# Designing a nanobody against an Armatimonas TPR protein

The target is a tetratricopeptide (TPR) repeat protein from Armatimonas: MKTIRRIGVISLGIFLAIGSTATYQYVQEIQQSQVAWDWHWKAWKLQQKRHWVEAEQAWKMALRYEKPQRQGHIYLELAKIYQKQKQNQSAIDHYQKALSYDLGREQCADAHLQLGDLLNTQDSVATALPHWQEAARLTPVGMPLMAAGYMVHKEAEARLKTKNLPHRR

The starting nanobody, numbered sequentially along its chain, is: QVQLVESGGGLVQAGGSLRLSCAASGSTSIFDGMGWYRQAPGKQRDFLAVINSGGRAHYADSVKGRFTISRDNAKNTAYLQMNSLKVEDTAVYYCAASTRRGFDPDYWGQGTQVTVSS

Backbone model:
């Protein structure tokens, strides 16, 4: 009787402790996710207002709290900021890093367009070409796109025509 | 595959209210983010609001305090409550959804017209 009751009490205690620990960890994971989310949107708003230095700092804070597999868009936005600040090598490195992630179609297309332009300046038309072609491919005419996506297509096509290069390989 | 279908658009007088719904249909998964955008004639598509799977929302400054985004994860549906509507809110309103974090939606709805008359 006492042994059975003692086993039941121990099992309940372990269950309650496990439940309390799981609740605490769940709350911490929610808090970390919300911190990353808040820094993302703060950085985005600062960037829309062209507050480049503050936006960079906010994106770096978002990077600290964001899960590694979800960091691609942060590298993309940092690349844009470095490009606006004329830090071309840092911009190239961050565009390449962003493209190693599963970006969305329009962001991926924009990254390829900008990376192509930077590589054309820093290296050659040959290294830029695959990126301009990919930007155009990702933003086909007739696809529902944000206005930025239509502009990416138009600019990618212009690069290919100006350099007398094929639109597809 | 996944389709986002907006509903609840229409004609409303200035100062009025309208509630938009966006239901995912077809094969569905939990979206990391659901959001609303709008495009007025001759203008770029503008961000309005976004809400993550945990219910945290962010708004464009132009609509903060007037618009409220919400979601029902069980129904895979997002809502936009629009209060104190103005003529400049006239636009096509688009629902968007993403299975990953960031500003780049994987899916777009076809859009629903909202017209605010004076």
């Amino acid at each position: 009787m006492k042994t059975i009751r003692r086993i039941g009490v121990i099992s309940l205690g372990i269950f309650l402790a496990i439940g309390s620990t799981a609740t605490y960890q769940y709350v911490q994971e929610i808090q970390q996710s919300q911190v990353a989310w808040d820094w993302h949107w703060k950085a985005w708003k600062l960037q829309q207002k062209r507050h480049w230095v503050e936006a960079e700092q906010a994106w770096k804070m978002a990077l600290r709290y964001e899960k590694p597999q979800r960091q691609g868009h942060i590298y993309l936005e940092l690349a844009k900021i470095y490009q606006k600040q004329k830090q071309n090598q840092s911009a190239i490195d961050h565009y390449q890093k962003a493209l190693s992630y599963d970006l969305g179609r329009e962001q991926c297309a924009d990254a390829h367009l900008q990376l192509g332009d930077l590589l054309n300046t820093q290296d050659s038309v040959a290294t830029a070409l695959p990126h301009w072609q990919e930007a155009a491919r990702l933003t086909p005419v007739g696809m529902p796109l944000m206005a930025a996506g239509y502009m990416v297509h138009k600019e990618a096509e212009a690069r290919l025509k100006t350099k007398n290069l094929p639109h597809r390989r | 595959q996944v389709q986002l279908v907006e509903s609840g658009g229409g004609l409303v007088q200035a100062g009025g209210s309208l509630r938009l719904s966006c239901a995912a249909s077809g094969s569905t998964s939990i979206f990391d983010g659901m959001g609303w955008y709008r495009q007025a004639p001759g203008k770029q598509r503008d961000f309005l609001a976004v809400i993550n799977s945990g219910g945290r929302a962010h708004y464009a400054d132009s609509v903060k305090g007037r618009f409220t985004i919400s979601r029902d994860n069980a129904k895979n549906t997002a809502y936009l409550q629009m209060n104190s509507l103005k003529v400049e809110d006239t636009a096509v309103y688009y629902c968007a959804a993403s299975t990953r974090r960031g500003f780049d939606p994987d899916y777009w709805g076809q859009g629903t017209q909202v017209t605010v008359s004076s």

Every structure and outcome here is computed, and none comes from a binding experiment.

## CDR2 and CDR3 at the target's tryptophans

Q: What happens when the starting binder, our first reference, takes Asp32Tyr, His58Arg, Phe103Tyr and Asp104Lys?

A: Predicted affinity decreases sharply. In the reference, binder Asp32 forms a salt bridge with target Arg70, His58 hydrogen-bonds to target Asp38, and Phe103 rests against target His40, Trp41 and Trp44. Asp104 has no stable partner. The candidate cannot be placed reliably, so its contacts offer no explanation.

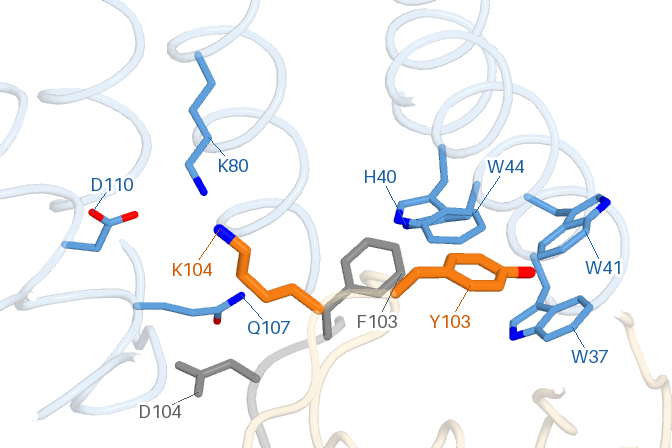
Phe103Tyr and Asp104Lys near target Trp41, Trp44 and Lys80, with old side chains gray, new ones orange and target residues blue. The close-ups each come from a single predicted structure, whose polar contacts are dashed; the text counts only contacts that most of the models share.

Q: How does the starting binder fare with His58Asp and Asp104Arg?

A: It ranks far worse, again without a dependable pose. The CDR2 histidine lies against target Trp37, Asp38 and Trp41. An aspartate there might repel Asp38, though its effect cannot be separated from the arginine's.

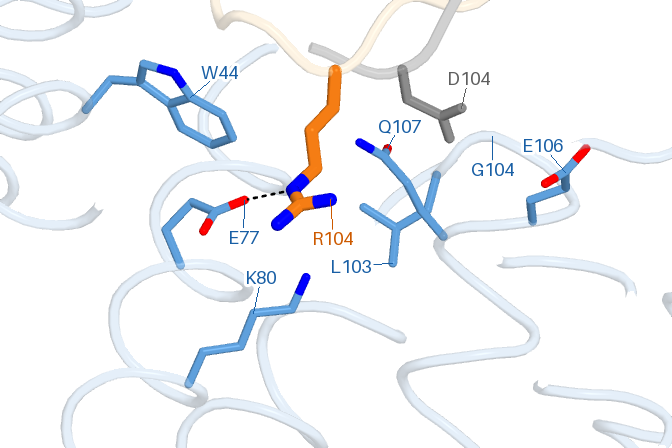
Asp104Arg near target Trp44, Glu77 and Lys80.

Q: What about His58Ile with Arg100Leu?

A: The modelled interaction gets weaker. The pose is uncertain, but neither hydrocarbon side chain can make the hydrogen bonds that tied His58 to target Asp38 and CDR3 Arg100 to the backbone of target Asp102.

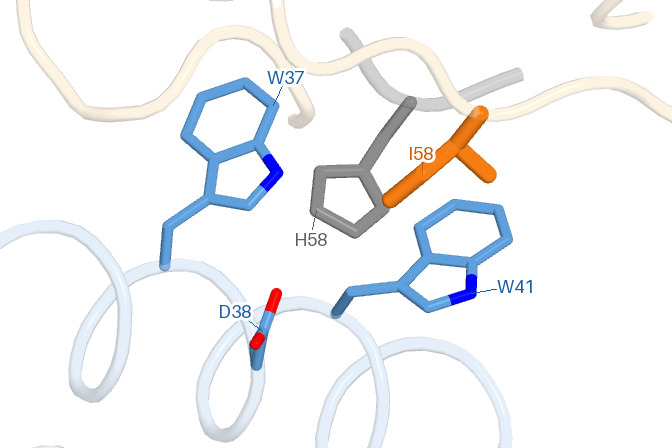
His58Ile beside target Trp37, Asp38 and Trp41.

Q: What follows from Arg56Ile, Arg100Pro, Gly102His and Phe103Ile together?

A: Predicted affinity decreases steeply, so the reference stands. The binder gives up Arg56, which pairs with target Asp38, and the aromatic ring at 103. Proline and the loss of glycine could also reshape CDR3, but no trustworthy pose emerges to test these ideas.

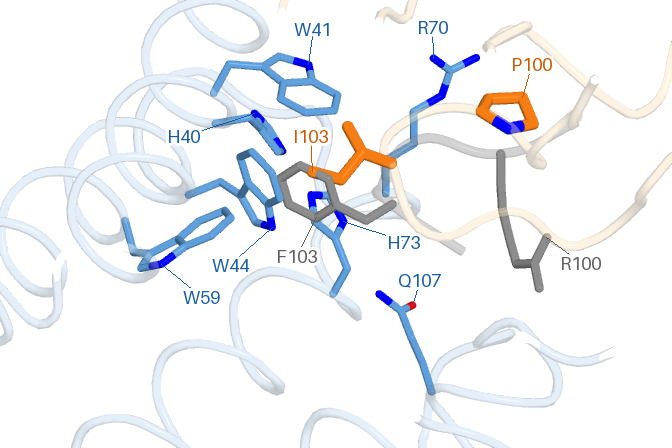
Phe103Ile and Arg100Pro near target His40, Trp41, Trp44 and His73, with the variant overlaid on the earlier pose.

Q: What do Gly33Gln and Asp104Arg do?

A: This candidate ranks better and becomes the reference. Neither old residue had a steady partner. Now Gln33 in CDR1 touches and hydrogen-bonds to target Trp37, while Arg104 in CDR3 reaches target Trp44 and forms a salt bridge with Glu77, despite the like charge of nearby Lys80. Either replacement may contribute. Since Asp104Arg also accompanied His58Asp, suspicion for that earlier decrease shifts toward the aspartate.

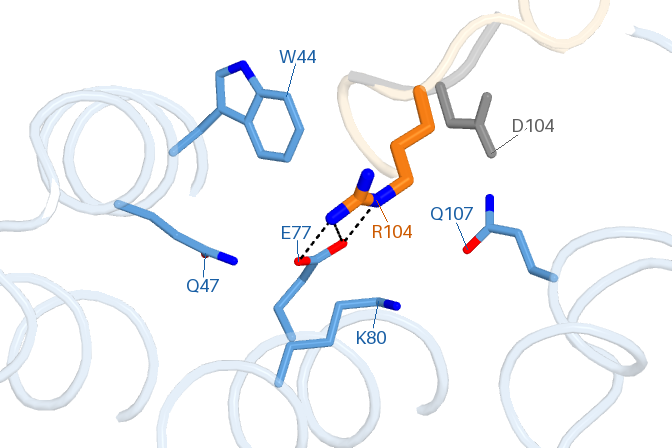
Asp104Arg near target Trp44, Glu77 and Lys80, with the old binder overlaid on the new pose.

## CDR1 and CDR2 around target Trp37

Q: How does this reference respond to Asp32Pro and His58Trp?

A: The modelled interaction gets much weaker, and the binder's placement is unclear. Proline cannot keep the salt bridge to target Arg70, and tryptophan may be too bulky for the histidine's place beside target Trp37 and Trp41.

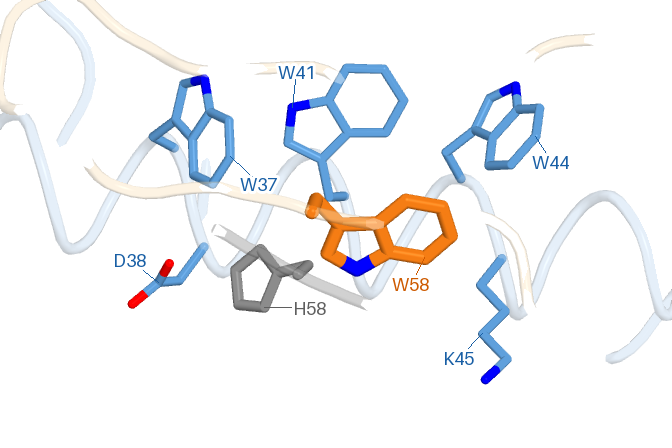
His58Trp near target Trp37, Asp38 and Trp41.

Q: Where do Asp32Tyr, Gln33Ala, His58Asp and Asp106Gly lead?

A: The candidate ranks far worse. Its pose shifts, with Tyr32 losing the bridge to target Arg70 and Ala33 losing hold of target Trp37. Asp58 trades target Asp38 for Trp41 and a salt bridge with Lys45, while position 106 still only grazes target Met146. The new bridge apparently cannot offset the losses.

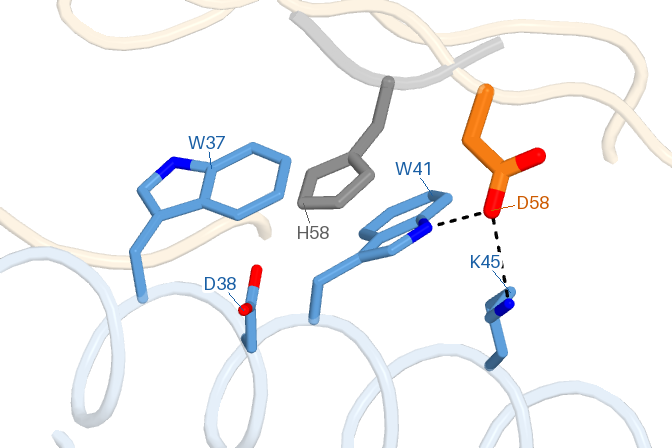
His58Asp among target Asp38, Trp41 and Lys45.

Q: And if Asp32Tyr is paired with Val50Trp?

A: Predicted affinity decreases, leaving the reference unchanged. Tyr32 leans on target Trp37 instead of pairing with Arg70. In CDR2, Trp50 only brushes Trp37, which the smaller valine contacted well, so a larger side chain need not fit more closely.

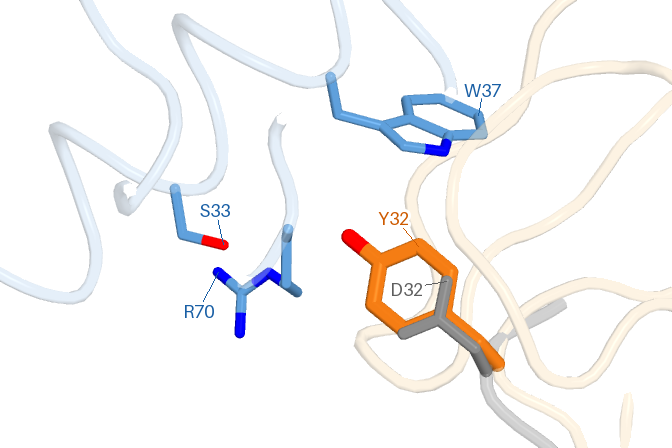
Asp32Tyr near target Ser33, Trp37 and Arg70.

Q: What comes of His58Asn and Arg100Asn?

A: The modelled interaction gets stronger, and both replacements carry forward. Asn58 stays against target Trp37 and Trp41 without the hydrogen bond to Asp38. Asn100 settles on target His73, abandoning the arginine's salt bridge with Asp102 and its contact with Leu103 and Gly104. Binder Arg101 gains target Ala36, while Gln33 loses its hydrogen bond. With polar bonds lost, the gain may reflect a better overall fit.

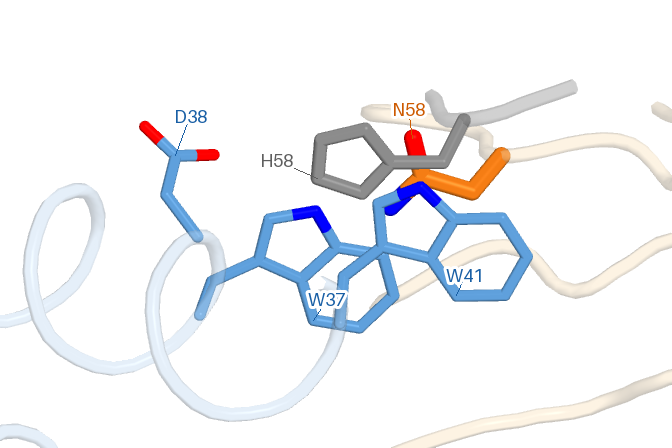
His58Asn beside target Trp37, Asp38 and Trp41.

## The flanks, from target Ile30 to Gln107

Q: What is the effect of Arg56Met and Asn100Arg?

A: The candidate ranks much worse. Met56 spreads over target Ser33, Gln34 and Trp37 but cannot bridge to Asp38. Arg100 leaves target His73 and returns to Asp102, and the pose moves. That distant salt bridge may favor a poorer orientation, although the methionine could also be responsible.

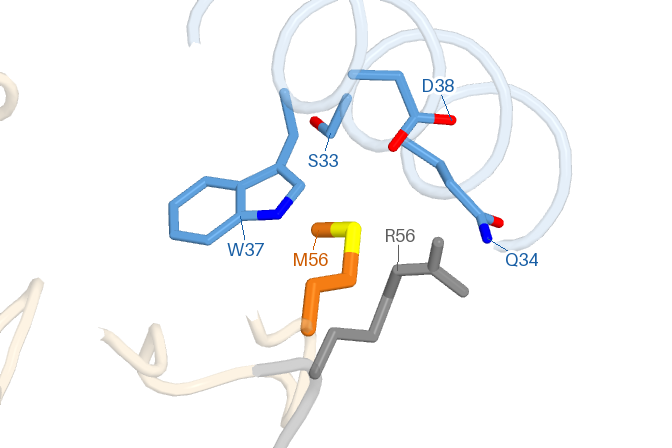
Arg56Met near target Ser33, Gln34, Trp37 and Asp38.

Q: How do Asn58His and Arg104Phe compare with the reference?

A: A large decrease in predicted affinity follows. His58 touches the same target tryptophans as asparagine. Phe104, however, loses target Trp44, Glu77 and Lys80 and lies against Gln107 and Ala148 in a shifted pose. The lost salt bridge to Glu77 is a plausible cause, though it is not isolated.

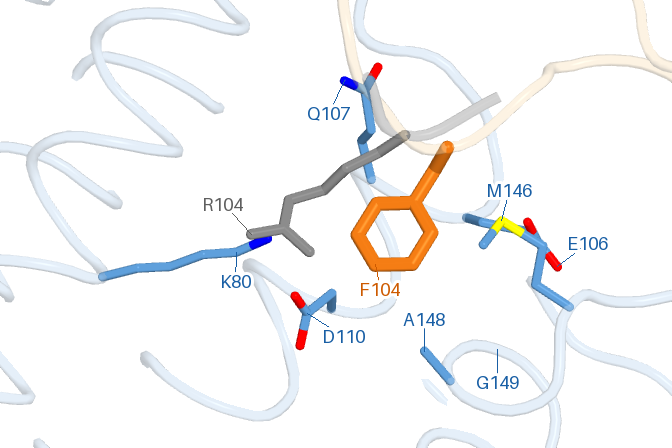
Arg104Phe near target Lys80, Gln107 and Ala148.

Q: What changes with Asp32Glu and Arg56Ser?

A: The ranking stays about level, and the reference is kept. Glu32 preserves the salt bridge with target Arg70. Ser56 gives up target Asp38 but hydrogen-bonds to Gln34 and touches Trp37, suggesting that the arginine's charge is dispensable here.

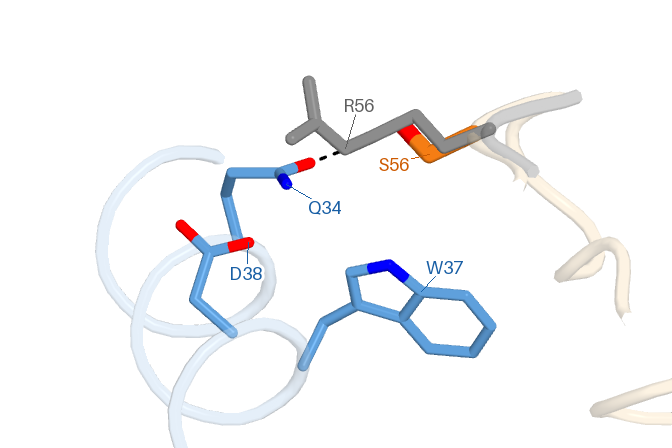
Arg56Ser near target Gln34, Trp37 and Asp38.

Q: What if Arg56Ser comes with Gly54Phe instead?

A: Predicted affinity is essentially unchanged, so neither is adopted. Phe54 extends from CDR2 onto target Ile30 and Ser33, where glycine had no lasting contact, and Ser56 again bonds to Gln34. The added surface brings no evident net gain.

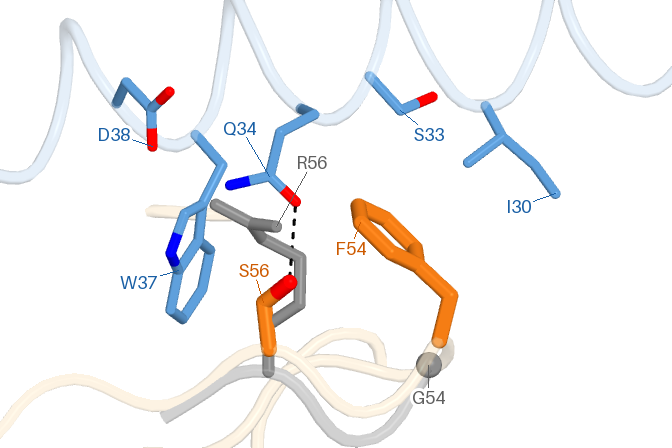
Arg56Ser and Gly54Phe near target Ile30, Ser33 and Gln34.

## CDR3 around target His40

Q: How does the reference fare with Asn58His and Arg101Gly?

A: The modelled interaction gets weaker. Arg101 lay across target Ala36, Trp37 and His40, hydrogen-bonded to Ser33 and paired with Glu66, whereas glycine only skims the area. His58 adds a hydrogen bond to target Trp41, so the missing side chain at 101 seems the likelier cause.

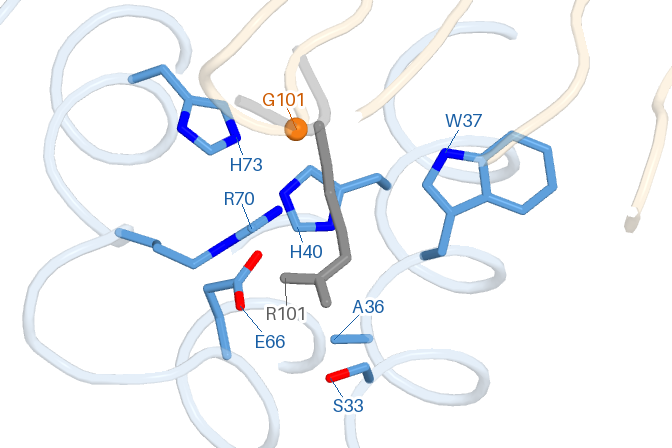
Arg101Gly near target Ala36, Trp37, His40 and Glu66.

Q: What results from Asp32Glu, Gly54Phe, Arg56Ser and Arg101Tyr?

A: Predicted affinity increases, making this candidate the reference. Tyr101 covers target Ala36, Trp37 and His40 as arginine did. It forgoes the Glu66 bridge but hydrogen-bonds to target Arg70, replacing a like-charge encounter. Glu32 also pairs with Arg70, Phe54 covers target Ile30, Ser33 and Gln34, and Ser56 bonds to Gln34. Those replacements made little difference in pairs, which points toward the tyrosine, although the combination may matter.

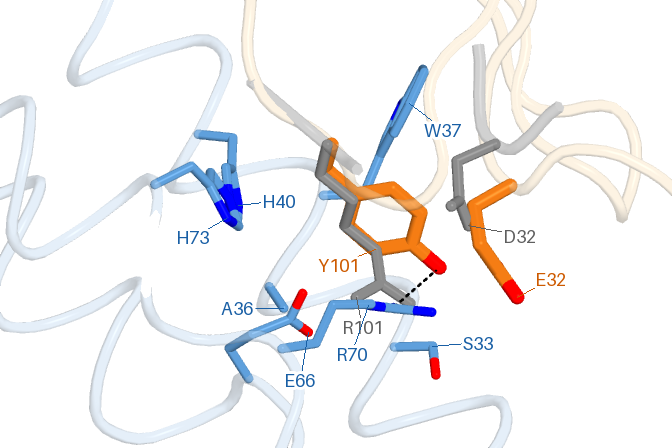
Arg101Tyr and Asp32Glu near target Trp37, His40 and Arg70.

Q: What do Asn100Gln and Phe103Thr do?

A: This candidate ranks far worse and is set aside. Gln100 leaves target Arg70 and His73 for the backbone of Asp102. Thr103 keeps target Trp44 but exchanges His40 and Trp41 for Trp59 and a hydrogen bond to Glu77. Binder Arg104 switches from Glu77 to Asp110, and Tyr101 loses its bond to Arg70, suggesting a disturbance across CDR3.

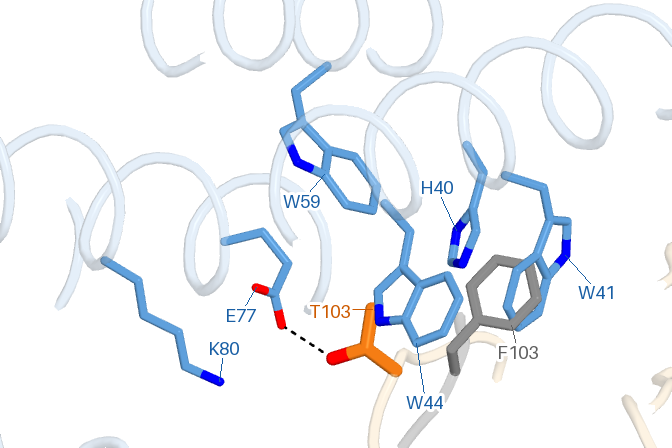
Phe103Thr among target His40, Trp41, Trp44 and Glu77.

## The whole interface

The best design carries Asp32Glu, Gly33Gln, Gly54Phe, Arg56Ser, His58Asn, Arg100Asn, Arg101Tyr and Asp104Arg. It ranks far better than the start, with a confidently predicted interface.

Its sequence is: QVQLVESGGGLVQAGGSLRLSCAASGSTSIFEQMGWYRQAPGKQRDFLAVINSFGSANYADSVKGRFTISRDNAKNTAYLQMNSLKVEDTAVYYCAASTNYGFRPDYWGQGTQVTVSS

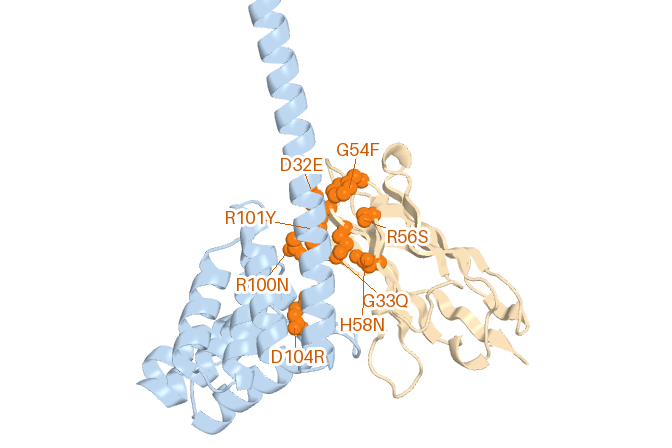
The final complex, with the target pale blue, the binder pale orange and side chains that differ from the start as orange spheres.

Because replacements came in groups, the preferences at single positions are inferences. The predictions favor covering the target's aromatic helix face. Binder Gln33, Val50, Asn52 and Tyr101 surround target Trp37, while framework Phe47 and CDR3 Phe103 meet Trp41 and Trp44. Position 101 appears to need a substantial side chain, and an uncharged ring that can hydrogen-bond suits its place beside target Arg70.

Around this core, the models favor an acid at binder position 32 for target Arg70, arginine at 104 for target Glu77, and compact, neutral asparagines at 58 and 100. Phe54 and Ser56 fit near target Gln34 but seem optional.

Candidates are predicted to bind more weakly when they remove the acid at 32, put tryptophan at 50, place an acid or a bulky residue at 58, strip the side chain from 101, or replace Phe103 or Arg104. Once Asn100 is present, longer side chains there that reach toward target Asp102 also look best avoided.